A glutamate on the face of a helix is the landmark of this site, touched by the framework and two loops of the starting nanobody. It belongs to the target, a pyridoxamine 5'-phosphate oxidase family protein from Bacillales. Every structure and binding outcome here comes from computation, and none from measurement.

Target sequence: MEPFDHWNIWKDVASQSFGFSFASVNPDGTPHVTPIGSLILSKDEPKGLYFQIFTSQMTRNLERNNRVCILAINSSKWFLLRSFLSRKFKTPPGVRLSGTVGEKRIATEDEIQSLKESLGLLGRFFKTGPGGLNIKYVREILFASVKPVYVGKLTKGLFE

Starting nanobody, numbered sequentially rather than by an antibody scheme: QLQLQESGPGLVKPSETLSLTCTVSGGSKKYGRYFDGWIRQPPGKGLEWIGHISDSGNADYEPSLENRVTISVDTSKNQFSLKLSSVTAADTAVYYCARFVFGNLVSHRGQGTLVTVSS

Co-folded model of the target and the binder:
């Protein structure tokens, strides 16, 4: 298994996503999908973390089954415009990252700073004191596999 | 606190290469979800995106500039750079280095540096 040949490519594809869809497994084995905006990605390793804020069902699901699949779609307007005009994607327009979620822990100051840097103006809502959203806790994700999003001939020859 | 600071010559002769460096101070070391790059504002006009680059060196550029522009990153120096070749008076502008999130939204920006293309 070589899911992370090209981590730099998949990190860059995922980093252009506005948000992420996290799939987790309900107790009855059915899928549950949670939108997460706080995923940040390791620069060097197939790892990430997200801030546990508004994830009650996903949190309960992870207590029994810590597997997740994360869908990220490139939402950059320049990527979409270039791809539409050329009728071809230079890189896959999205990626599915699958892995396991670790235990809840307290975020480091560097991790909080990285989240704020990654959210732009939305980062103003992520304060650690009164009047802000709770960004105290994180969970790490170790990515074990990747599956690119393909769109017919528009992605022909890309990592197929 | 993340800070971006432009440096480089403010005057460039026509047909030569405009070269700027952005130094990034503060900011996280281990995780991120961003691209760094350049925008400019010609006199009396709106902001123009020039391009951006990931910390892995993957760059993307505004199509009309693509054949004249190179953006590079030096992670060991916490710097990224702009080279714009074959400049003309139309390239006179205030140049800003910037951090982009969600592909194209500016999250942080430098103070800007005026570059004038003149004999």
């Amino acid at each position: 298994m070589e899911p992370f040949d090209h981590w730099n490519i998949w990190k860059d594809v995922a980093s252009q996503s506005f948000g992420f869809s996290f799939a987790s497994v309900n107790p009855d084995g059915t899928p549950h999908v949670t939108p997460i905006g706080s995923l940040i990605l390791s620069k060097d390793e197939p790892k990430g973390l997200y801030f546990q804020i508004f994830t009650s069902q996903m949190t309960r699901n992870l207590e029994r089954n810590n597997r997740v699949c994360i869908l990220a779609i490139n939402s950059s307007k320049w990527f979409l415009l270039r791809s539409f005009l050329s009728r071809k994607f230079k890189t896959p327009p999205g990626v599915r990252l699958s892995g396991t979620v670790g235990e809840k822990r307290i975020a480091t100051e560097d991790e909080i700073q990285s989240l704020k840097e990654s959210l732009g103006l939305l980062g103003r809502f992520f304060k650690t004191g009164p009047g802000g959203l709770n960004i105290k806790y994180v969970r790490e994700i170790l990515f074990a596999s990747v599956k690119p999003v393909y769109v017919g001939k528009l992605t022909k020859g890309l990592f197929e | 606190q993340l800070q971006l600071q432009e440096s480089g010559p403010g005057l460039v002769k026509p047909s030569e290469t405009l070269s700027l460096t952005c130094t990034v101070s503060g900011g996280s070391k281990k995780y991120g979800r961003y691209f760094d790059g350049w925008i400019r504002q010609p006199p009396g006009k709106g902001l123009e995106w020039i391009g951006h680059i990931s910390d892995s060196g993957n760059a993307d550029y505004e199509p009309s500039l693509e054949n004249r522009v190179t953006i590079s990153v030096d992670t060991s120096k916490n710097q990224f750079s702009l080279k714009l070749s074959s400049v003309t008076a139309a390239d006179t502008a205030v140049y800003y280095c910037a951090r982009f999130v969600f592909g194209n939204l500016v999250s942080h920006r430098g103070q800007g540096t005026l570059v004038t293309v003149s004999s």

That glutamate is target E117. Beside it, the binder's CDR1 runs along the target strand L39 to S42, while CDR2 meets the helix carrying target K11 and D12, and CDR3 reaches target F18. Each mutant is made from the best design so far, the current lead.

It seems that R33K with D55T, placed in the starting design, is highly unfavorable to predicted binding. Binder R33 packs against target S15 and F20 and hydrogen-bonds to the backbone of target G37 and L39, while binder D55 forms a salt bridge with target K11. The mutant cannot be placed reliably. Lysine lacks arginine's broad array of donors and threonine has no charge, so either could be responsible.

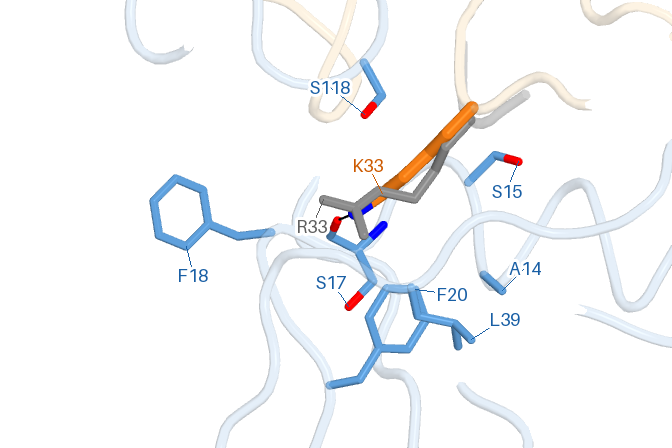
R33K near target S15, F20 and L39, with the old side chain gray, the new one orange and target residues blue. Throughout, dashed lines are the polar contacts of just the one model drawn; the description keeps to bonds found in a majority of the models.

If we introduce F102Y and H108D, we see steady predicted binding, and the lead is unchanged. In CDR3, tyrosine keeps the phenylalanine's contacts with target F18 and L119 but loses L122, and aspartate gives up the histidine's packing against target E117. Neither lost contact appears to matter much.

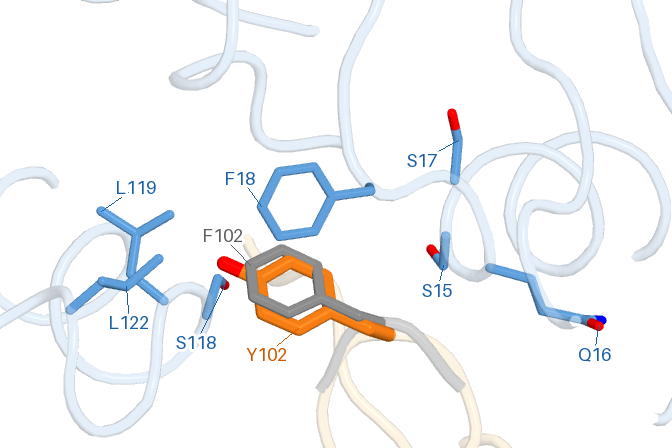
F102Y beside target F18, L119 and L122.

Applied to the current lead, Y34F with S54R disfavors modelled binding. Removing the hydroxyl in CDR1 costs a hydrogen bond to target K43. In CDR2, arginine replaces serine's hydrogen bond to target D12 with a salt bridge, but binder F35 and N58 lose their contacts with that aspartate. The long side chain may crowd its neighbors, though its effect cannot be separated from that of Y34F.

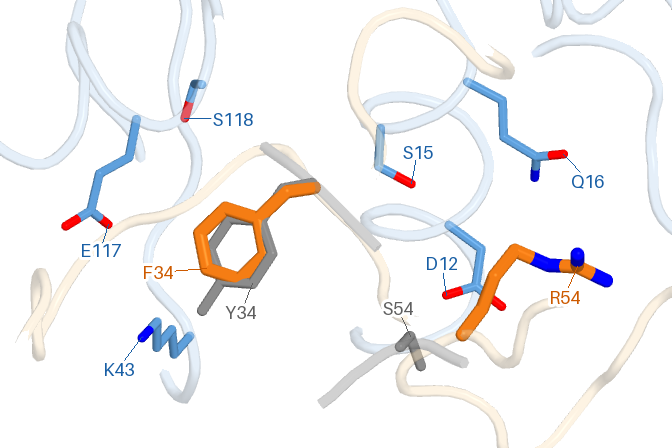
Y34F and S54R with target D12, K43 and E117.

The variant with G32A, Y34F, F35G and F102Y is predicted to bind less avidly than the current lead. It has no dependable model, so only the old contacts offer clues. Binder F35 lies against target D12, S15 and Q16, packing that glycine cannot supply, and Y34F again removes the hydroxyl that bonds to target K43. Both are plausible costs, but neither is isolated.

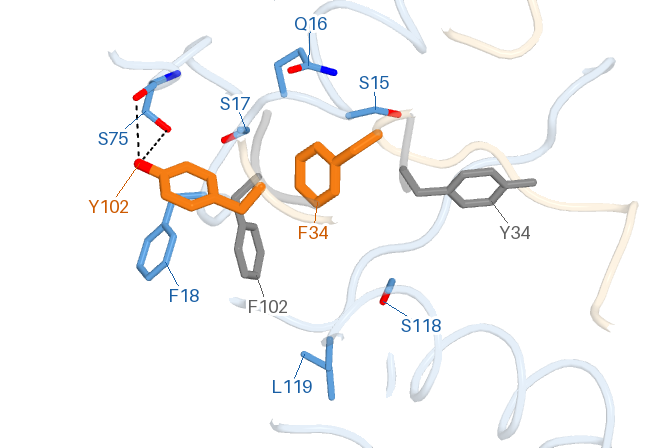
F102Y and Y34F with target S15, F18, S118 and L119.

Where F102G is made, predicted affinity climbs, and this mutant becomes the current lead. The ring's packing against target F18, L119 and L122 disappears, and glycine only grazes target S15 to F18. Binder L105 now packs against target F18 instead. A smaller, more flexible residue may let CDR3 settle better, even at the price of hydrophobic contacts.

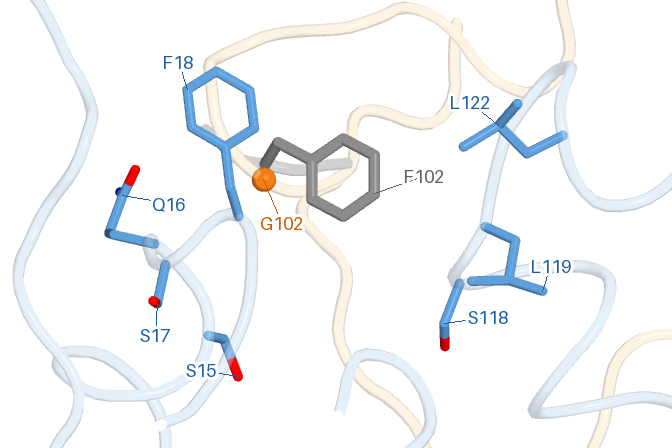
F102G beside target F18, L119 and L122.

K29Y with V101T yields a binder expected to grip the target more firmly than the current lead, and both are carried forward. In CDR1, a lysine that only brushes target K43 and D110 becomes a tyrosine lying along target D110, Q113, S114 and E117, with a hydrogen bond to E117. In CDR3, threonine turns valine's packing against target S118 into a hydrogen bond to its backbone. Both hydroxyl-bearing side chains seem to suit this polar helix, and the credit cannot be divided.

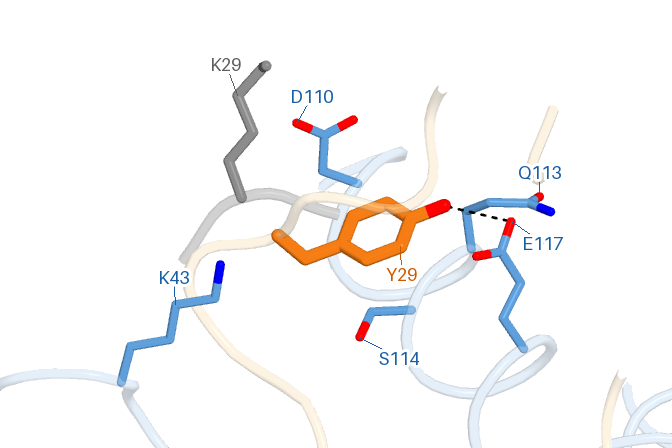
K29Y with target D110, Q113, S114 and E117.

It seems that Y29K, G32S, G102F and S107A, placed together in the current lead, are very unfavorable to computed binding. Lysine loses the tyrosine's hold on the helix, and phenylalanine returns to target F18 and L119. Binder S32 keeps the backbone pairing with target L41, while binder A107 cannot make serine's hydrogen bond to the backbone of target E117. Undoing two adopted substitutions probably accounts for much of the drop.

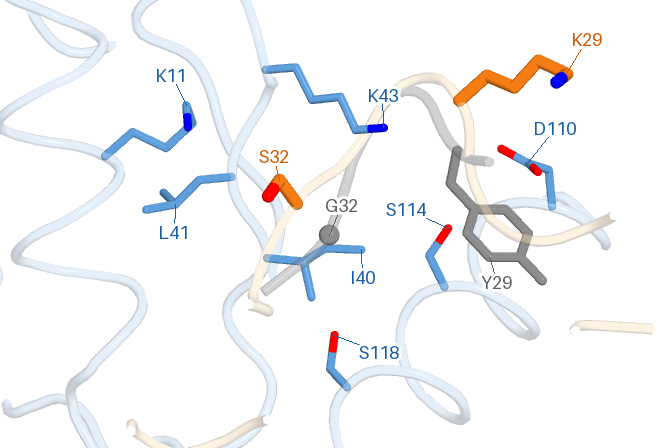
G32S and Y29K with target L41, K43, D110 and S114.

If we introduce H52Q, S54R, R99W and T101Y, the prediction is much looser binding. In the lead, binder H52, S54 and T101 hydrogen-bond to target Q16, D12 and the S118 backbone respectively, and binder R99 just reaches target E117. No trustworthy arrangement emerges for the mutant. Several bulky replacements may be too much for these polar positions.

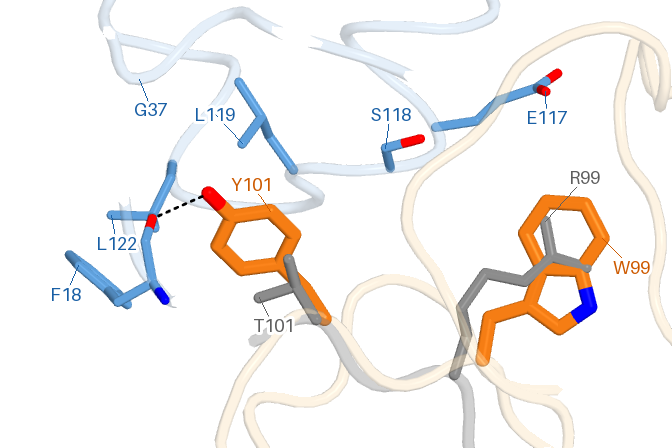
T101Y and R99W with target F18, E117, S118 and L119.

Applied to the current lead, H108N is predicted to be binding-neutral, and it is not kept. Histidine at the end of CDR3 rests against target E117, whereas asparagine makes no lasting contact. As with the earlier aspartate, this packing looks dispensable.

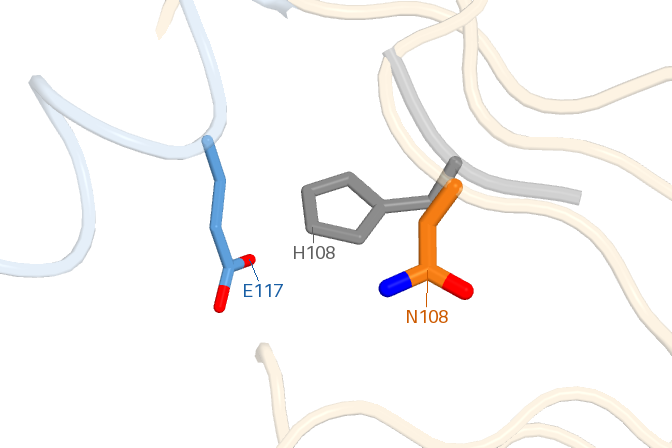
H108N beside target E117.

The variant with Y29K and G102F is expected to bind far less avidly than the current lead. Binder F102 regains target F18, L119 and L122, but position 29 loses its helix packing, and binder T101 and N104 lose hydrogen bonds to target S118 and S76. These two reversions are therefore enough for a large loss without G32S or S107A.

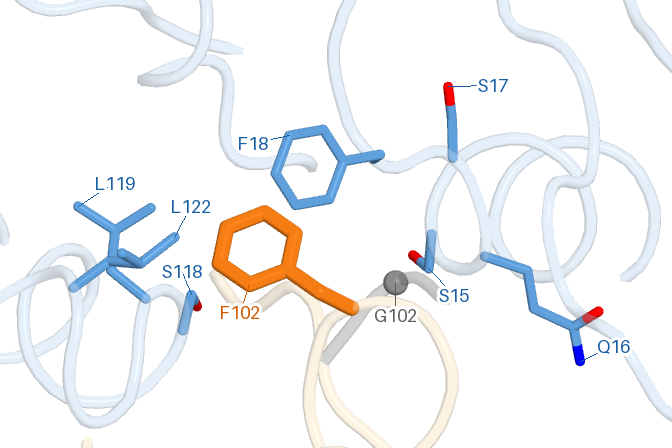
G102F beside target F18, L119 and L122.

Where K30E and Y31L are made, predicted affinity falls steeply. Binder K30 pairs backbone to backbone with target K43, and binder Y31 nestles among target I40, L41, S42, K47, G48 and L49. The mutant's position on the target is uncertain. Leucine may fill the aromatic ring's space poorly, or the new glutamate may be repelled by nearby target E45.

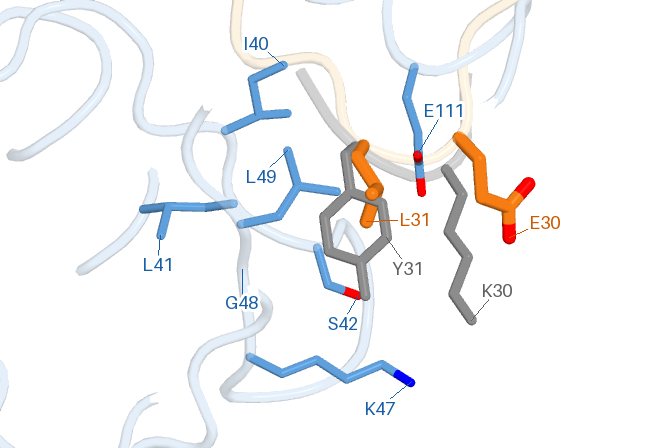
Y31L and K30E with target I40, L41, K47 and L49.

R33T with N104Y yields a binder modelled to grip far less firmly than the current lead. Threonine touches target S15, I40 and L41 but makes none of arginine's hydrogen bonds to the backbone of target F18, G37 and L39, and binder Y29 loses helix packing too. In CDR3, tyrosine keeps a hydrogen bond to target S76 and adds packing and bonds with target W78. Those additions apparently cannot offset the losses in CDR1.

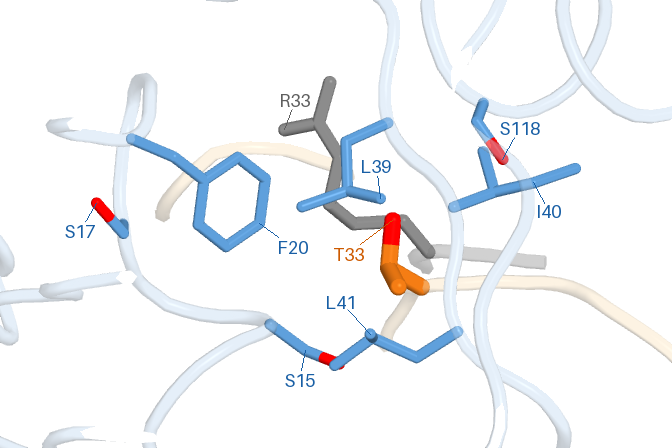
R33T with target S15, F20, I40 and L41.

It seems that R33K with R99W is strongly unfavorable to the current lead's predicted binding. Neither new side chain holds a target contact, so the backbone bonds made by binder R33 vanish, and binder Y29 and Y31 lose some of their hold on the helix. Both mutants containing R33K fare badly, which suggests that positive charge alone is insufficient, although each carries a second substitution.

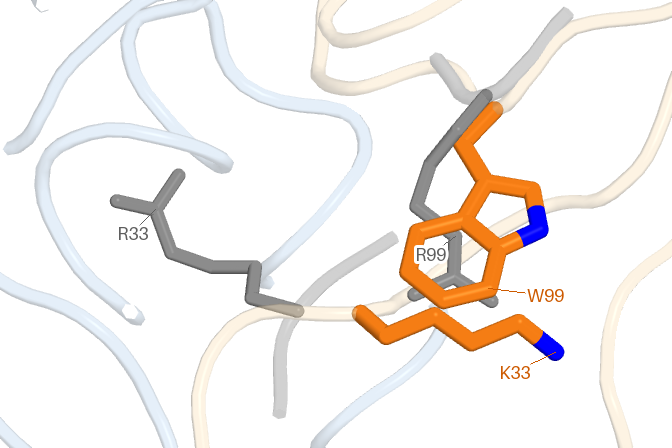
R33K and R99W, with the old binder laid onto the new pose and no target residue close enough to draw.

If we introduce R33L and G103K, we see much looser computed binding. Leucine packs against target A14, S15, F20, I40 and L41, but its side chain cannot donate hydrogen bonds. Lysine trades glycine's backbone bond to target Q16 for contacts with target F18 and L119, and binder Y29 again loses packing. Hydrophobic filling seems a poor replacement for arginine's polar bonds.

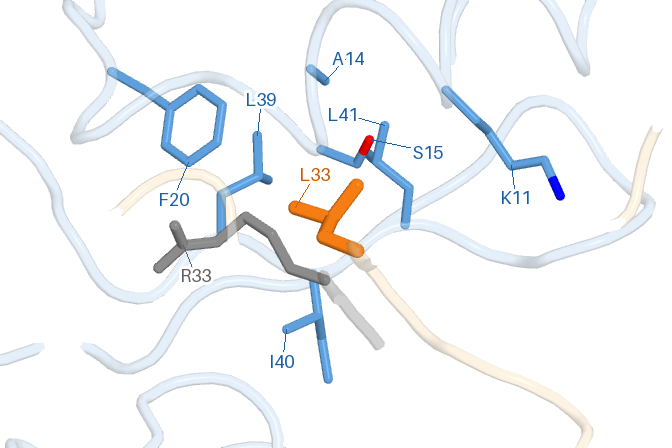
R33L with target A14, S15, F20, I40 and L41.

Applied to the current lead, G27N with G32I favors predicted binding, and both are adopted. Isoleucine preserves glycine's backbone pairing with target L41 and adds packing against target K43, while binder R33 gains contact with target I40. Asparagine makes no stable contact, so G32I is the likelier contributor, though it is not tested alone. The gain comes despite binder T101 and S107 losing their hydrogen bonds to the target backbone.

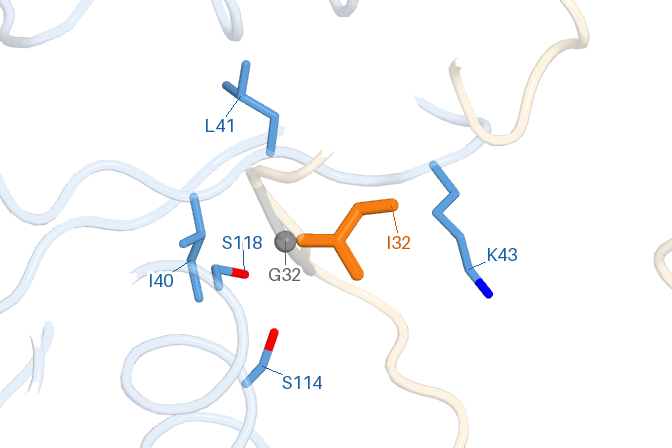
G32I with target I40, L41 and K43.

The variant with N27G, Y34T, F100L and G103I is predicted to bind more avidly than the current lead, and replaces it. Binder I103 exchanges glycine's backbone bond to target Q16 for packing against target F18 and S75. Binder T34 touches target E117 as well as S118, and binder R99 and S107 regain a salt bridge and a hydrogen bond with target E117. Binder positions 27 and 100 make little or no contact before or after. Hydrophobic cover for target F18 and a closer fit at the helix may both help.

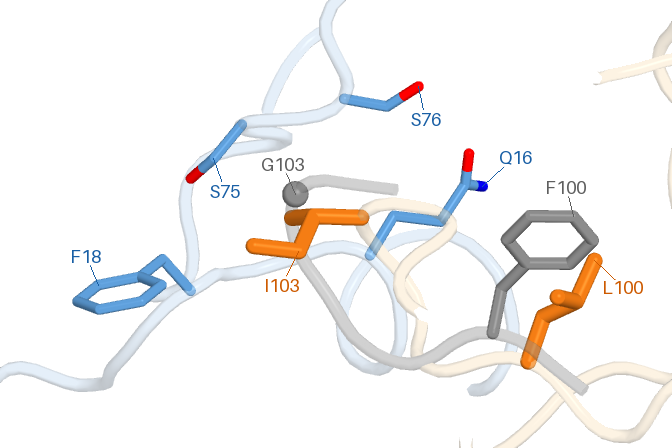
G103I and F100L with target Q16, F18, S75 and S76.

Where I32T and S54N are made, predicted affinity slips, and neither is kept. Threonine retains the backbone pairing with target L41 and adds a hydrogen bond to target S114, but loses isoleucine's packing against target K43. Binder Y29 also loses its backbone bond to that lysine. Asparagine still hydrogen-bonds to target D12, so the contacts point toward position 32 without excluding a cost at 54.

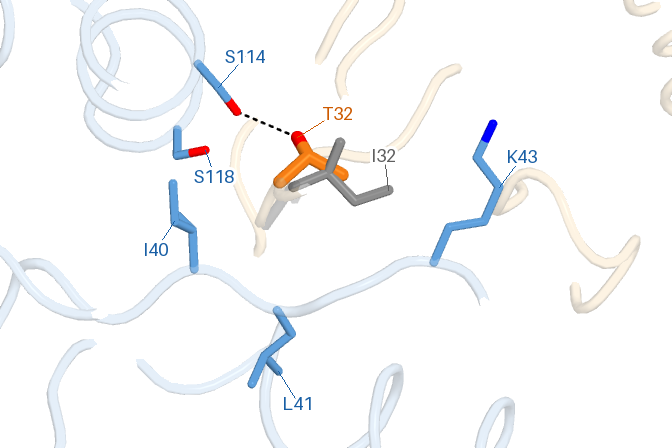
I32T with target L41, K43 and S114.

The best design overall carries K29Y, G32I, Y34T, F100L, V101T, F102G and G103I. Its interface is modelled with confidence, and it is predicted to bind far better than the start.

Final sequence: QLQLQESGPGLVKPSETLSLTCTVSGGSYKYIRTFDGWIRQPPGKGLEWIGHISDSGNADYEPSLENRVTISVDTSKNQFSLKLSSVTAADTAVYYCARLTGINLVSHRGQGTLVTVSS

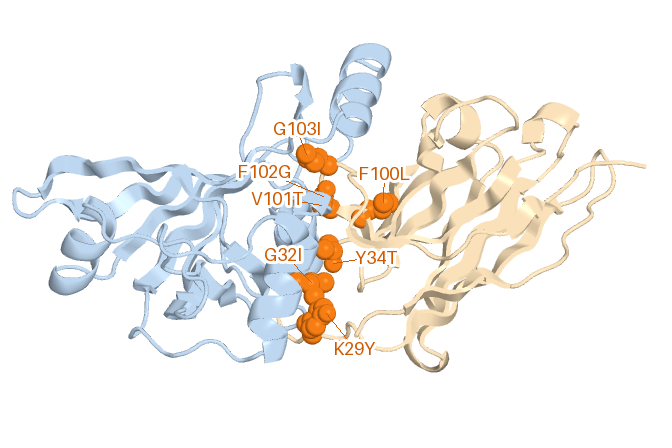
The whole final complex, with the target pale blue, the binder pale orange and side chains that differ from the start as orange spheres.

The predictions favor a binder anchored through CDR1. Its Y29 lies along the target helix from D110 to E117, its Y31 sets an aromatic ring against the target strands, and its R33 donates hydrogen bonds to the target backbone. Binder positions 30 and 32 pair with that backbone, and isoleucine at 32 adds nonpolar packing against target K43. In CDR2, the favored designs keep small polar residues at 54 and 58 for target D12, and an aspartate at 55 for target K11. In CDR3, they combine glycine at 102 with a hydrophobic residue at 103 against target F18, while binder R99, S107 and CDR1's T34 gather around target E117. Binder position 108 tolerates change.

The predictions argue against replacing binder R33 or Y31, stripping the ring from binder F35, putting arginine at 54, or restoring lysine at 29 and phenylalanine at 102. Most of these warnings rest on combined substitutions, whereas the preference for glycine over phenylalanine at 102 is shown in isolation.